# Designing a minibinder against TusD

The target is the sulfurtransferase complex subunit TusD from Methylomonas.

Target sequence: MKYAVQVNASPYASNAGLNACRFIQAALAAEHQILRVFFYKEGVYHAFRYAQPPEDEFSITRYWSALAEQYGVDLVVCISAAQRRGLLCLDEAARQGKQDDDTAPGFRIAGLGQWLEATLLADRSIVFG

Starting binder: QSARQIAKAFAVRAEFDRAYAPLKKELRQIAETKGSDAQLERAFNKNQALLDDFNRKIQRILQ

Predicted complex (target, then binder):
């Protein structure tokens, strides 16, 4: 089964992101596909690279990055939600030549269309938060 | 009790799928006609509303 996952709540105020990670791990273990994870509203804070805890503590952002690296999970941050929350300036990102500004490895910035495309391709759409 | 919860969840899923069908057609038309940002945003808001409604109904079943 193919899943499109949306995460809408901040990692600092909600377990929604952790629950999404638990679902994704279970789905991958059961040989299902996670087509895309779309971070919207306060969910965009999951991708913020500069708010990482010390290396010996759990980081949900590093956990997401590992999912992208290990399983090829497509992690997409909503461009407008990120801009409104200070995670992104597209002009600044282009000049810096990194993976689009203040986002952690494995995340990409894109618009609302990437969510809608995922819903057309997926068998199920699921929202956390 | 569990069987009753499962039956209610299937009904909520079926309602969602019926409501999503016209939105799915709208999304395909937007893609085919290279629709405006405004059309895309309206379709996204409809999708969010359907997902929110689905989640609320599922949460009520679980409580």
């Amino acid at each position: 089964m193919k899943y499109a996952v949306q995460v809408n709540a901040s990692p600092y105020a909600s377990n929604a992101g952790l629950n999404a990670c638990r679902f994704i791990q279970a789905a991958l273990a059961a040989e299902h596909q996670i087509l895309r994870v779309f971070f919207y509203k306060e969910g965009v804070y999951h991708a913020f690279r500069y708010a990482q805890p010390p290396e010996d503590e759990f980081s949900i952002t590093r956990y997401w990055s590992a999912l992208a690296e290990q399983y090829g999970v497509d992690l997409v941050v909503c461009i407008s939600a990120a801009q409104r929350r200070g995670l992104l300036c597209l002009d600044e990102a282009a000049r810096q030549g990194k993976q689009d500004d203040d986002t952690a490895p494995g995340f990409r910035i894109a618009g609302l269309g990437q969510w809608l495309e995922a819903t057309l391709l997926a068998d199920r759409s699921i929202v956390f938060g | 009790q569990s069987a009753r919860q499962i039956a209610k969840a299937f009904a909520v899923r079926a309602e969602f799928d019926r409501a999503y069908a016209p939105l799915k057609k709208e999304l395909r038309q937007i893609a085919e006609t290279k629709g405006s940002d405004a059309q895309l945003e309206r379709a996204f808001n409809k999708n969010q509303a359907l997902l929110d409604d689905f989640n609320r109904k599922i949460q009520r079943i679980l409580q």

All structures and outcomes here are a model's predictions, plausible but untested by experiment.

## 1. R13I

What happens when R13I puts isoleucine in the binder's first helix? Predicted binding is reduced, so the starting design stays the baseline. R13 lies near target R124, and removing a like charge might seem helpful, yet the mutant cannot be placed reliably on TusD. The contacts do not explain why.

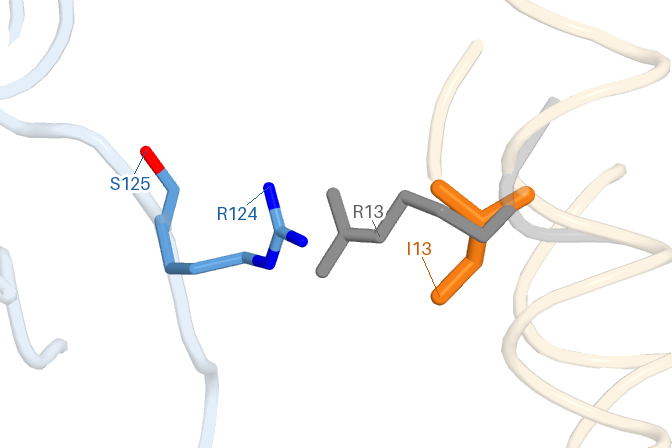
R13I overlaid on the baseline pose, with the old side chain gray, the new one orange, and target R124 and S125 blue. Each close-up shows one of several predicted models, with close polar atoms joined by dashes; some don't hold up in repeat predictions, and the text doesn't count them.

## 2. K24I

How does isoleucine fare further along that helix, as K24I? This mutant ranks far lower. K24 rests against target L120, whereas the mutant has no dependable pose. Lysine may suit this spot because its flexible carbon chain can cover leucine while its charge stays in water.

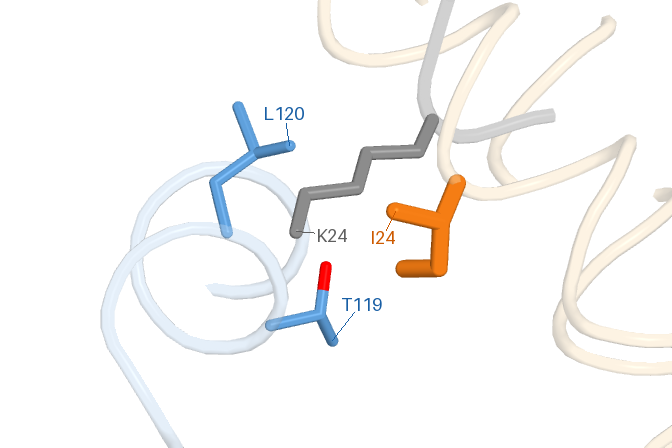
K24I beside target T119 and L120.

## 3. F44Q

Can the second helix trade a ring for an amide through F44Q? Predicted affinity decreases. F44 nestles among target F38, Y40, L112, W115 and L116, and the docking becomes uncertain with glutamine. A polar side chain is probably a poor partner for this hydrophobic pocket.

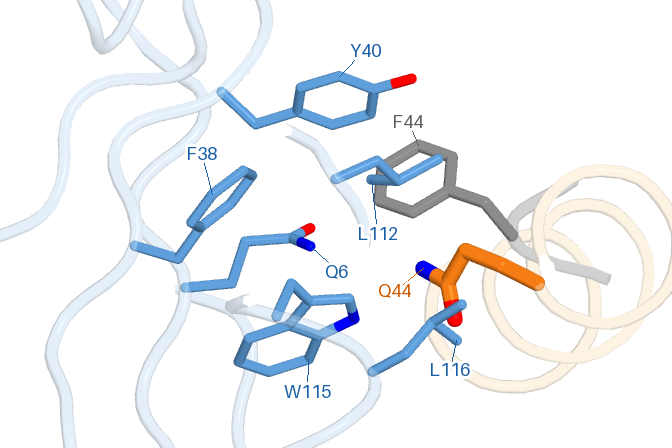
F44Q among target F38, Y40, L112, W115 and L116.

## 4. L27W/A43Y/F44L

What if L27W/A43Y/F44L redistributes aromatic bulk across both helices? Predicted binding is greatly reduced, and no clear pose emerges. In the baseline, L27 meets target L116 and L120, A43 grazes L116, and F44 fills the pocket. Crowding or an underfilled pocket could be responsible, but the effects cannot be separated.

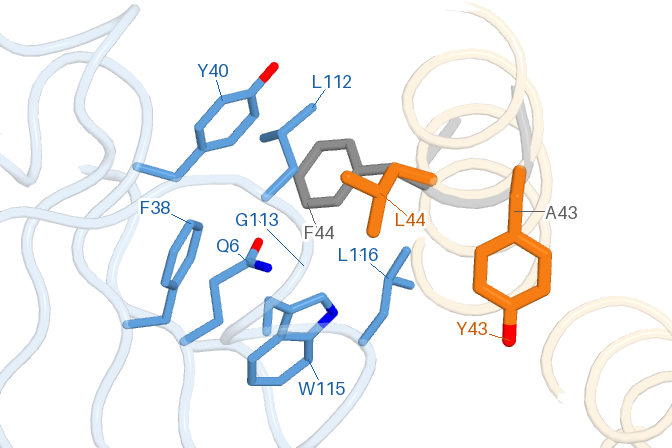
F44L and A43Y overlaid on the baseline pose near target F38, Y40, W115 and L116.

## 5. K24F

Does an aromatic ring suit the first helix in K24F? The mutant ranks far lower, with its placement unresolved. Both hydrophobic replacements for the lysine have now done badly, suggesting that contact with target L120 is not reason enough to make this position greasier.

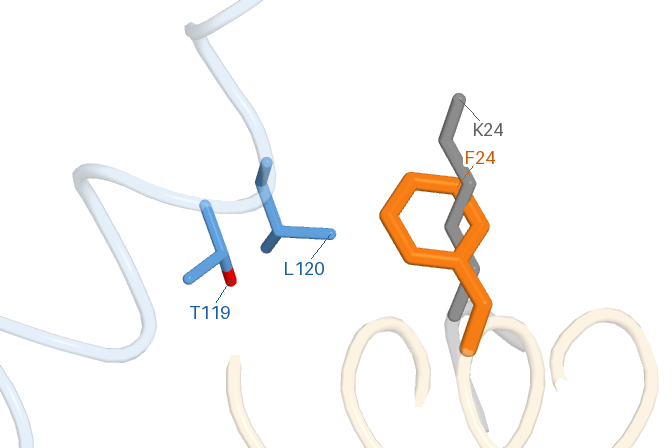
K24F overlaid on the baseline pose beside target T119 and L120.

## 6. Y20F

What follows when Y20F removes a hydroxyl from the first helix? Predicted binding is essentially unchanged, and the baseline keeps tyrosine. Y20 hydrogen-bonds to the side chain and backbone of target T119, while F20 simply lies against it. Binder N47 also loses its packing with target L116. The ring seems to be enough here, perhaps because the hydroxyl bonds about as well to water.

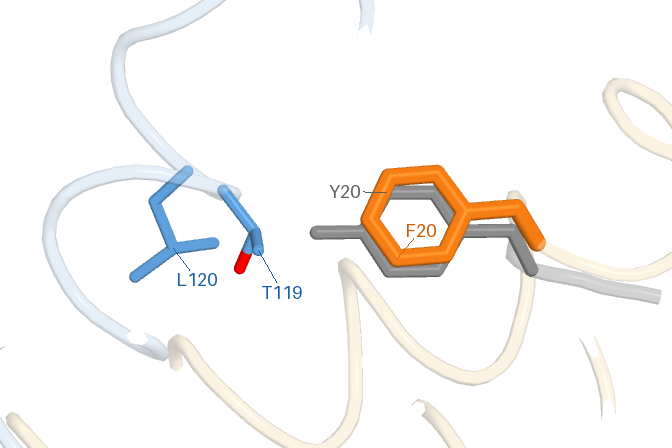
Y20F next to target T119 and L120.

## 7. L51K

How does the second helix take the charge introduced by L51K? Predicted affinity decreases sharply. L51 covers target W115 and the strand residues S125 and V127, and the mutant lacks a convincing pose. Burying lysine against this largely nonpolar surface would probably be costly.

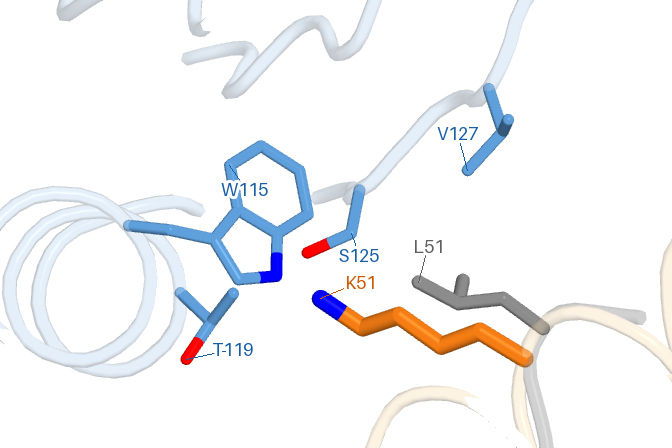
L51K overlaid on the baseline pose near target W115, S125 and V127.

## 8. Y20R/L40M/N47Y

Where does Y20R/L40M/N47Y, which alters both helices, stand? It ranks far below the baseline and has no reliable docking. The substitutions remove the groups through which Y20 and N47 hydrogen-bond to target T119 and W115, respectively, while L40 only brushes target L116. No single substitution can be blamed.

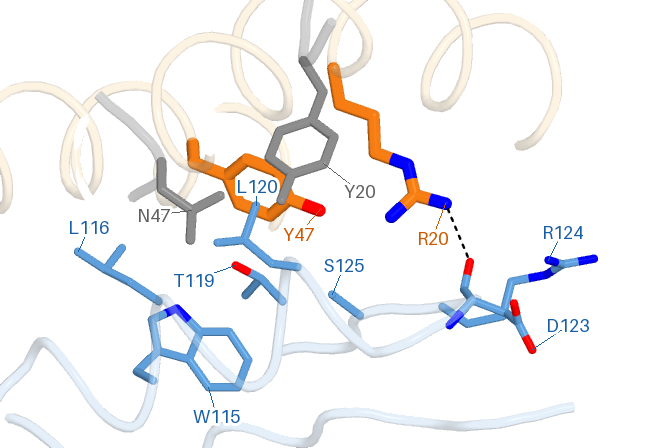
N47Y and Y20R near target W115, L116, T119 and R124.

## 9. A43W

What does A43W, a jump in size on the second helix, do? Predicted binding is strongly reduced. A43 just reaches target L116, and with tryptophan the binding mode is unclear. The gap beside this alanine may be too narrow for a large ring.

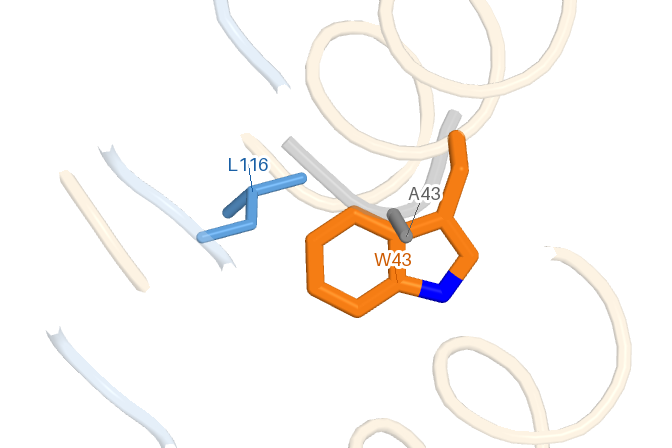
A43W beside target L116.

## 10. F44W/L51M/N55L

How does the second helix fare with the hydrophobic set F44W/L51M/N55L? The mutant ranks much lower, without a trustworthy pose. It alters the pocket residue F44, the L51 contact with target W115, S125 and V127, and the light touch of N55 on V127. Shape apparently matters as well as hydrophobicity.

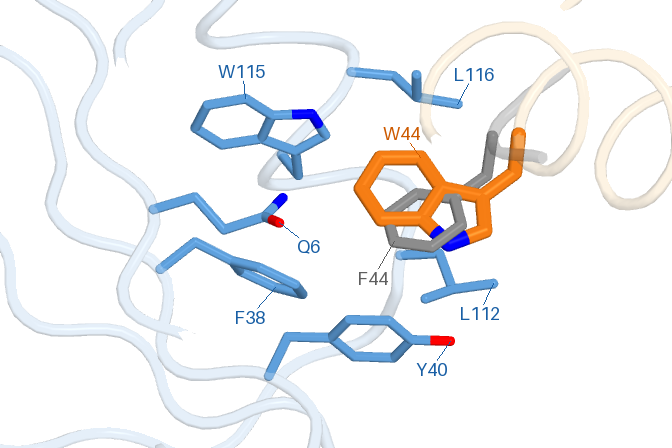
F44W from the combined mutant, overlaid on the baseline pose among target F38, Y40, L112 and W115.

## 11. F44W

And F44W by itself? Predicted affinity again decreases steeply, and the placement remains uncertain, so this substitution alone suffices for a large loss. The pocket around target F38 and W115 seems matched to phenylalanine, with glutamine too polar and tryptophan too bulky.

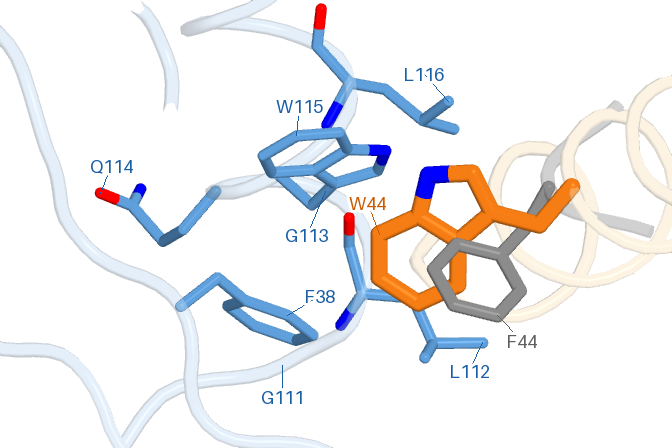
F44W alone, overlaid on the baseline pose near target F38, L112, W115 and L116.

## 12. Y20K/L51M/N55L

What if F44 stays and the helices receive Y20K/L51M/N55L? This too ranks far lower, with no well-defined complex. Lysine replaces the ring beside target T119, while the other substitutions change the residues facing target V127. Both mutants with a positive charge at binder position 20 do poorly, but neither isolates it.

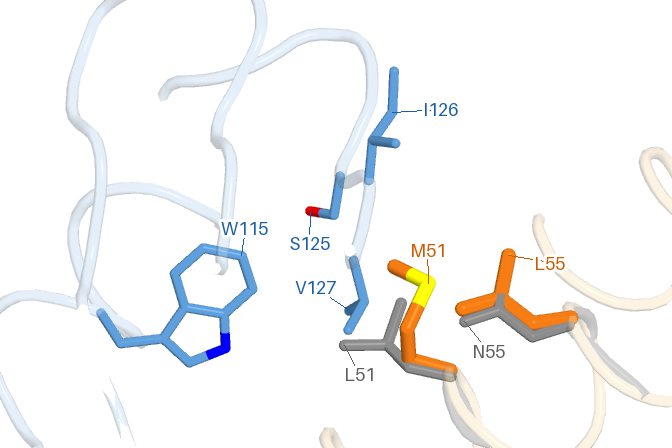
L51M and N55L overlaid on the baseline pose by target W115, S125, I126 and V127.

## 13. L40F

Does L40F, near the start of the second helix, make a difference? Predicted binding is reduced, leaving the starting design as the baseline. L40 makes only glancing contact with target L116, and the mutant's pose is too uncertain to reveal what the ring does.

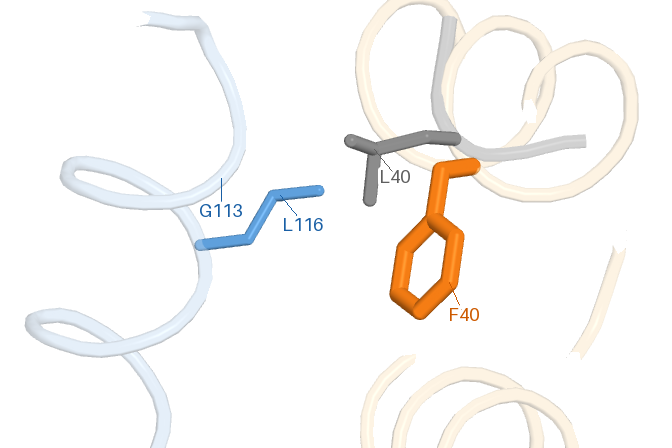
L40F near target G113 and L116.

## 14. A31F

What does A31F, a jump in size late in the first helix, do? Predicted binding is greatly improved, and this mutant becomes the baseline. A31 has no consistent contact, but F31 lies across G113, L116, E117 and L120 on the target's helical surface. Binder R28 also comes to rest on L120. Since glycine has no side chain, G113 probably leaves room for the ring to cover the neighboring leucines.

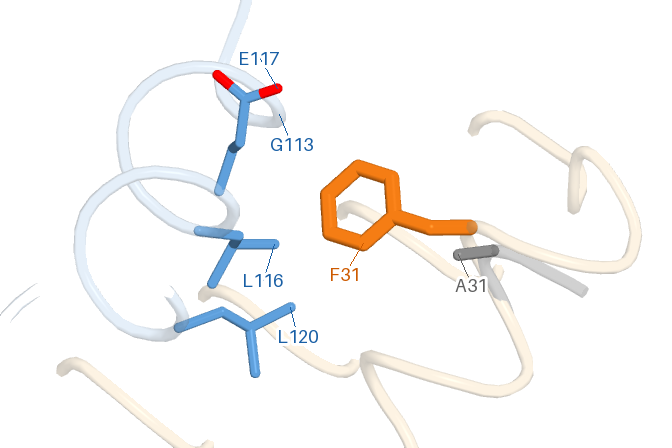
A31F against target G113, L116, E117 and L120.

## 15. L27I

With F31 in place, does moving a methyl branch through L27I matter? Predicted affinity increases, and the substitution is carried forward. Like leucine, I27 reaches from the first helix to target L116 and L120. Elsewhere, binder N55 gains a hydrogen bond to the backbone of target V127, while binder N47 loses its packing with L116. The new branching may seat the binder a little differently.

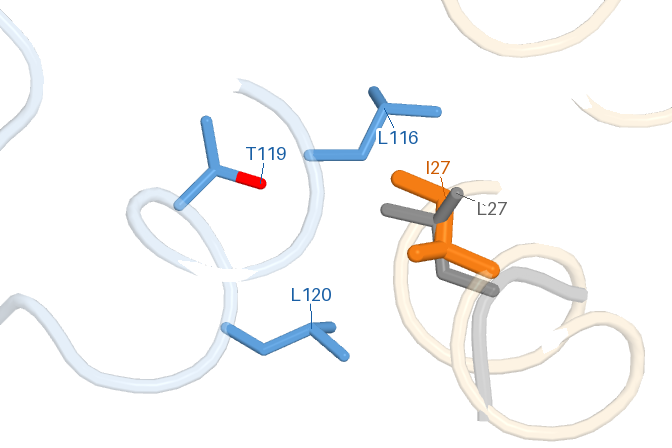
L27I beside target L116, T119 and L120.

## 16. Y20F/L40F/Q59A

How does Y20F/L40F/Q59A, spanning both helices, compare with this baseline? It ranks higher, and all three substitutions are kept. F20 gives up the hydrogen bonds to target T119 and only skims it. F40 adds target L112 to its light contacts with G113 and L116, while binder position 59 makes no lasting contact before or after.

These contacts do not clearly explain the gain. On the starting design, Y20F is neutral and L40F unfavorable, so the new background or Q59A may matter.

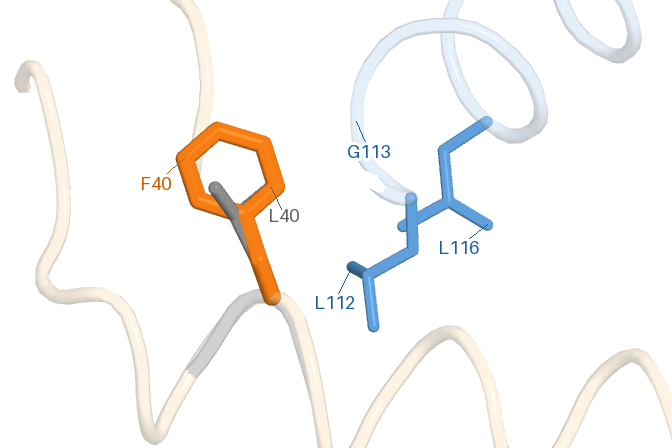
L40F near target L112, G113 and L116.

## 17. I27Q

What happens when I27Q gives the first helix another side chain capable of hydrogen bonding? Predicted affinity decreases greatly, so isoleucine stays. Q27 still lies against target L116 and L120 and bonds to target T119, and binder Q48 gains a hydrogen bond to target W115. The added bonds probably fail to repay the cost of stripping water from an amide between leucines.

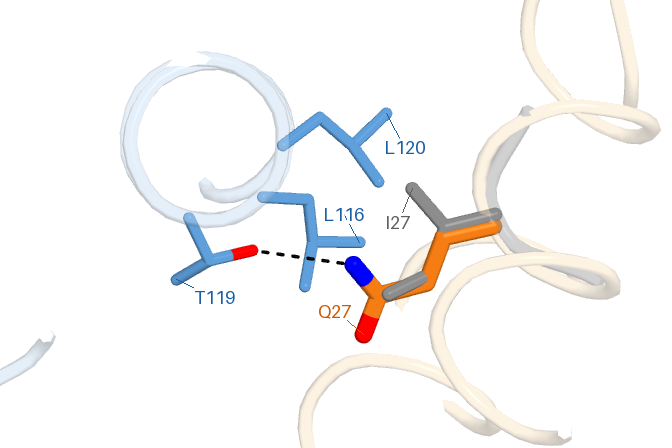
I27Q beside target L116, T119 and L120.

## What TusD wants from a binder

The best design carries Y20F/L27I/A31F/L40F/Q59A. It ranks far higher than the start, and its interface is predicted with confidence.

Final binder: QSARQIAKAFAVRAEFDRAFAPLKKEIRQIFETKGSDAQFERAFNKNQALLDDFNRKIARILQ

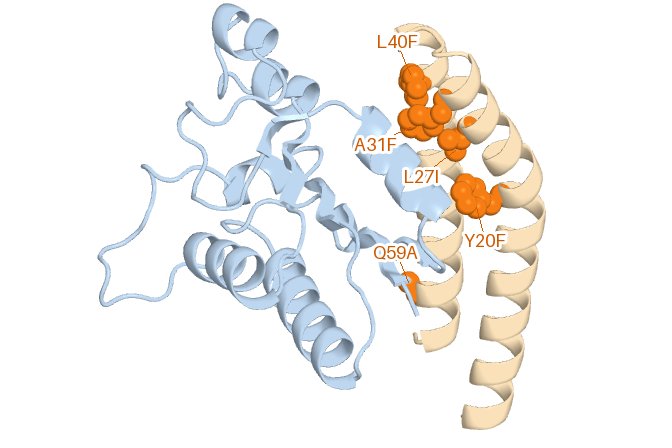
The final complex, with TusD pale blue, the binder pale orange, and side chains that differ from the start as orange spheres.

The predictions favor closely fitted nonpolar side chains over the target's helical surface from L112 to L120 and the adjoining strands. On the binder, that means phenylalanine at 44 for the pocket by target F38 and W115, phenylalanine at 31 over target G113, isoleucine at 27 against target L116 and L120, and leucine at 51 against target W115 and V127.

Around this core, binder K24 and R28 lean on target L120, and binder N47, Q48 and N55 hydrogen-bond to target W115, Q6 and the V127 backbone, respectively, though these amides are never tested singly. Binder position 20 accepts tyrosine or phenylalanine, while phenylalanine at 40 is supported only in combination.

The predictions disfavor glutamine at binder positions 27 and 44, lysine at 51, tryptophan at 43 or 44, and the hydrophobic replacements tried for R13 and K24. They reward added bulk where the target appears to have room for it, and put a good nonpolar fit ahead of extra hydrogen bonds in the core.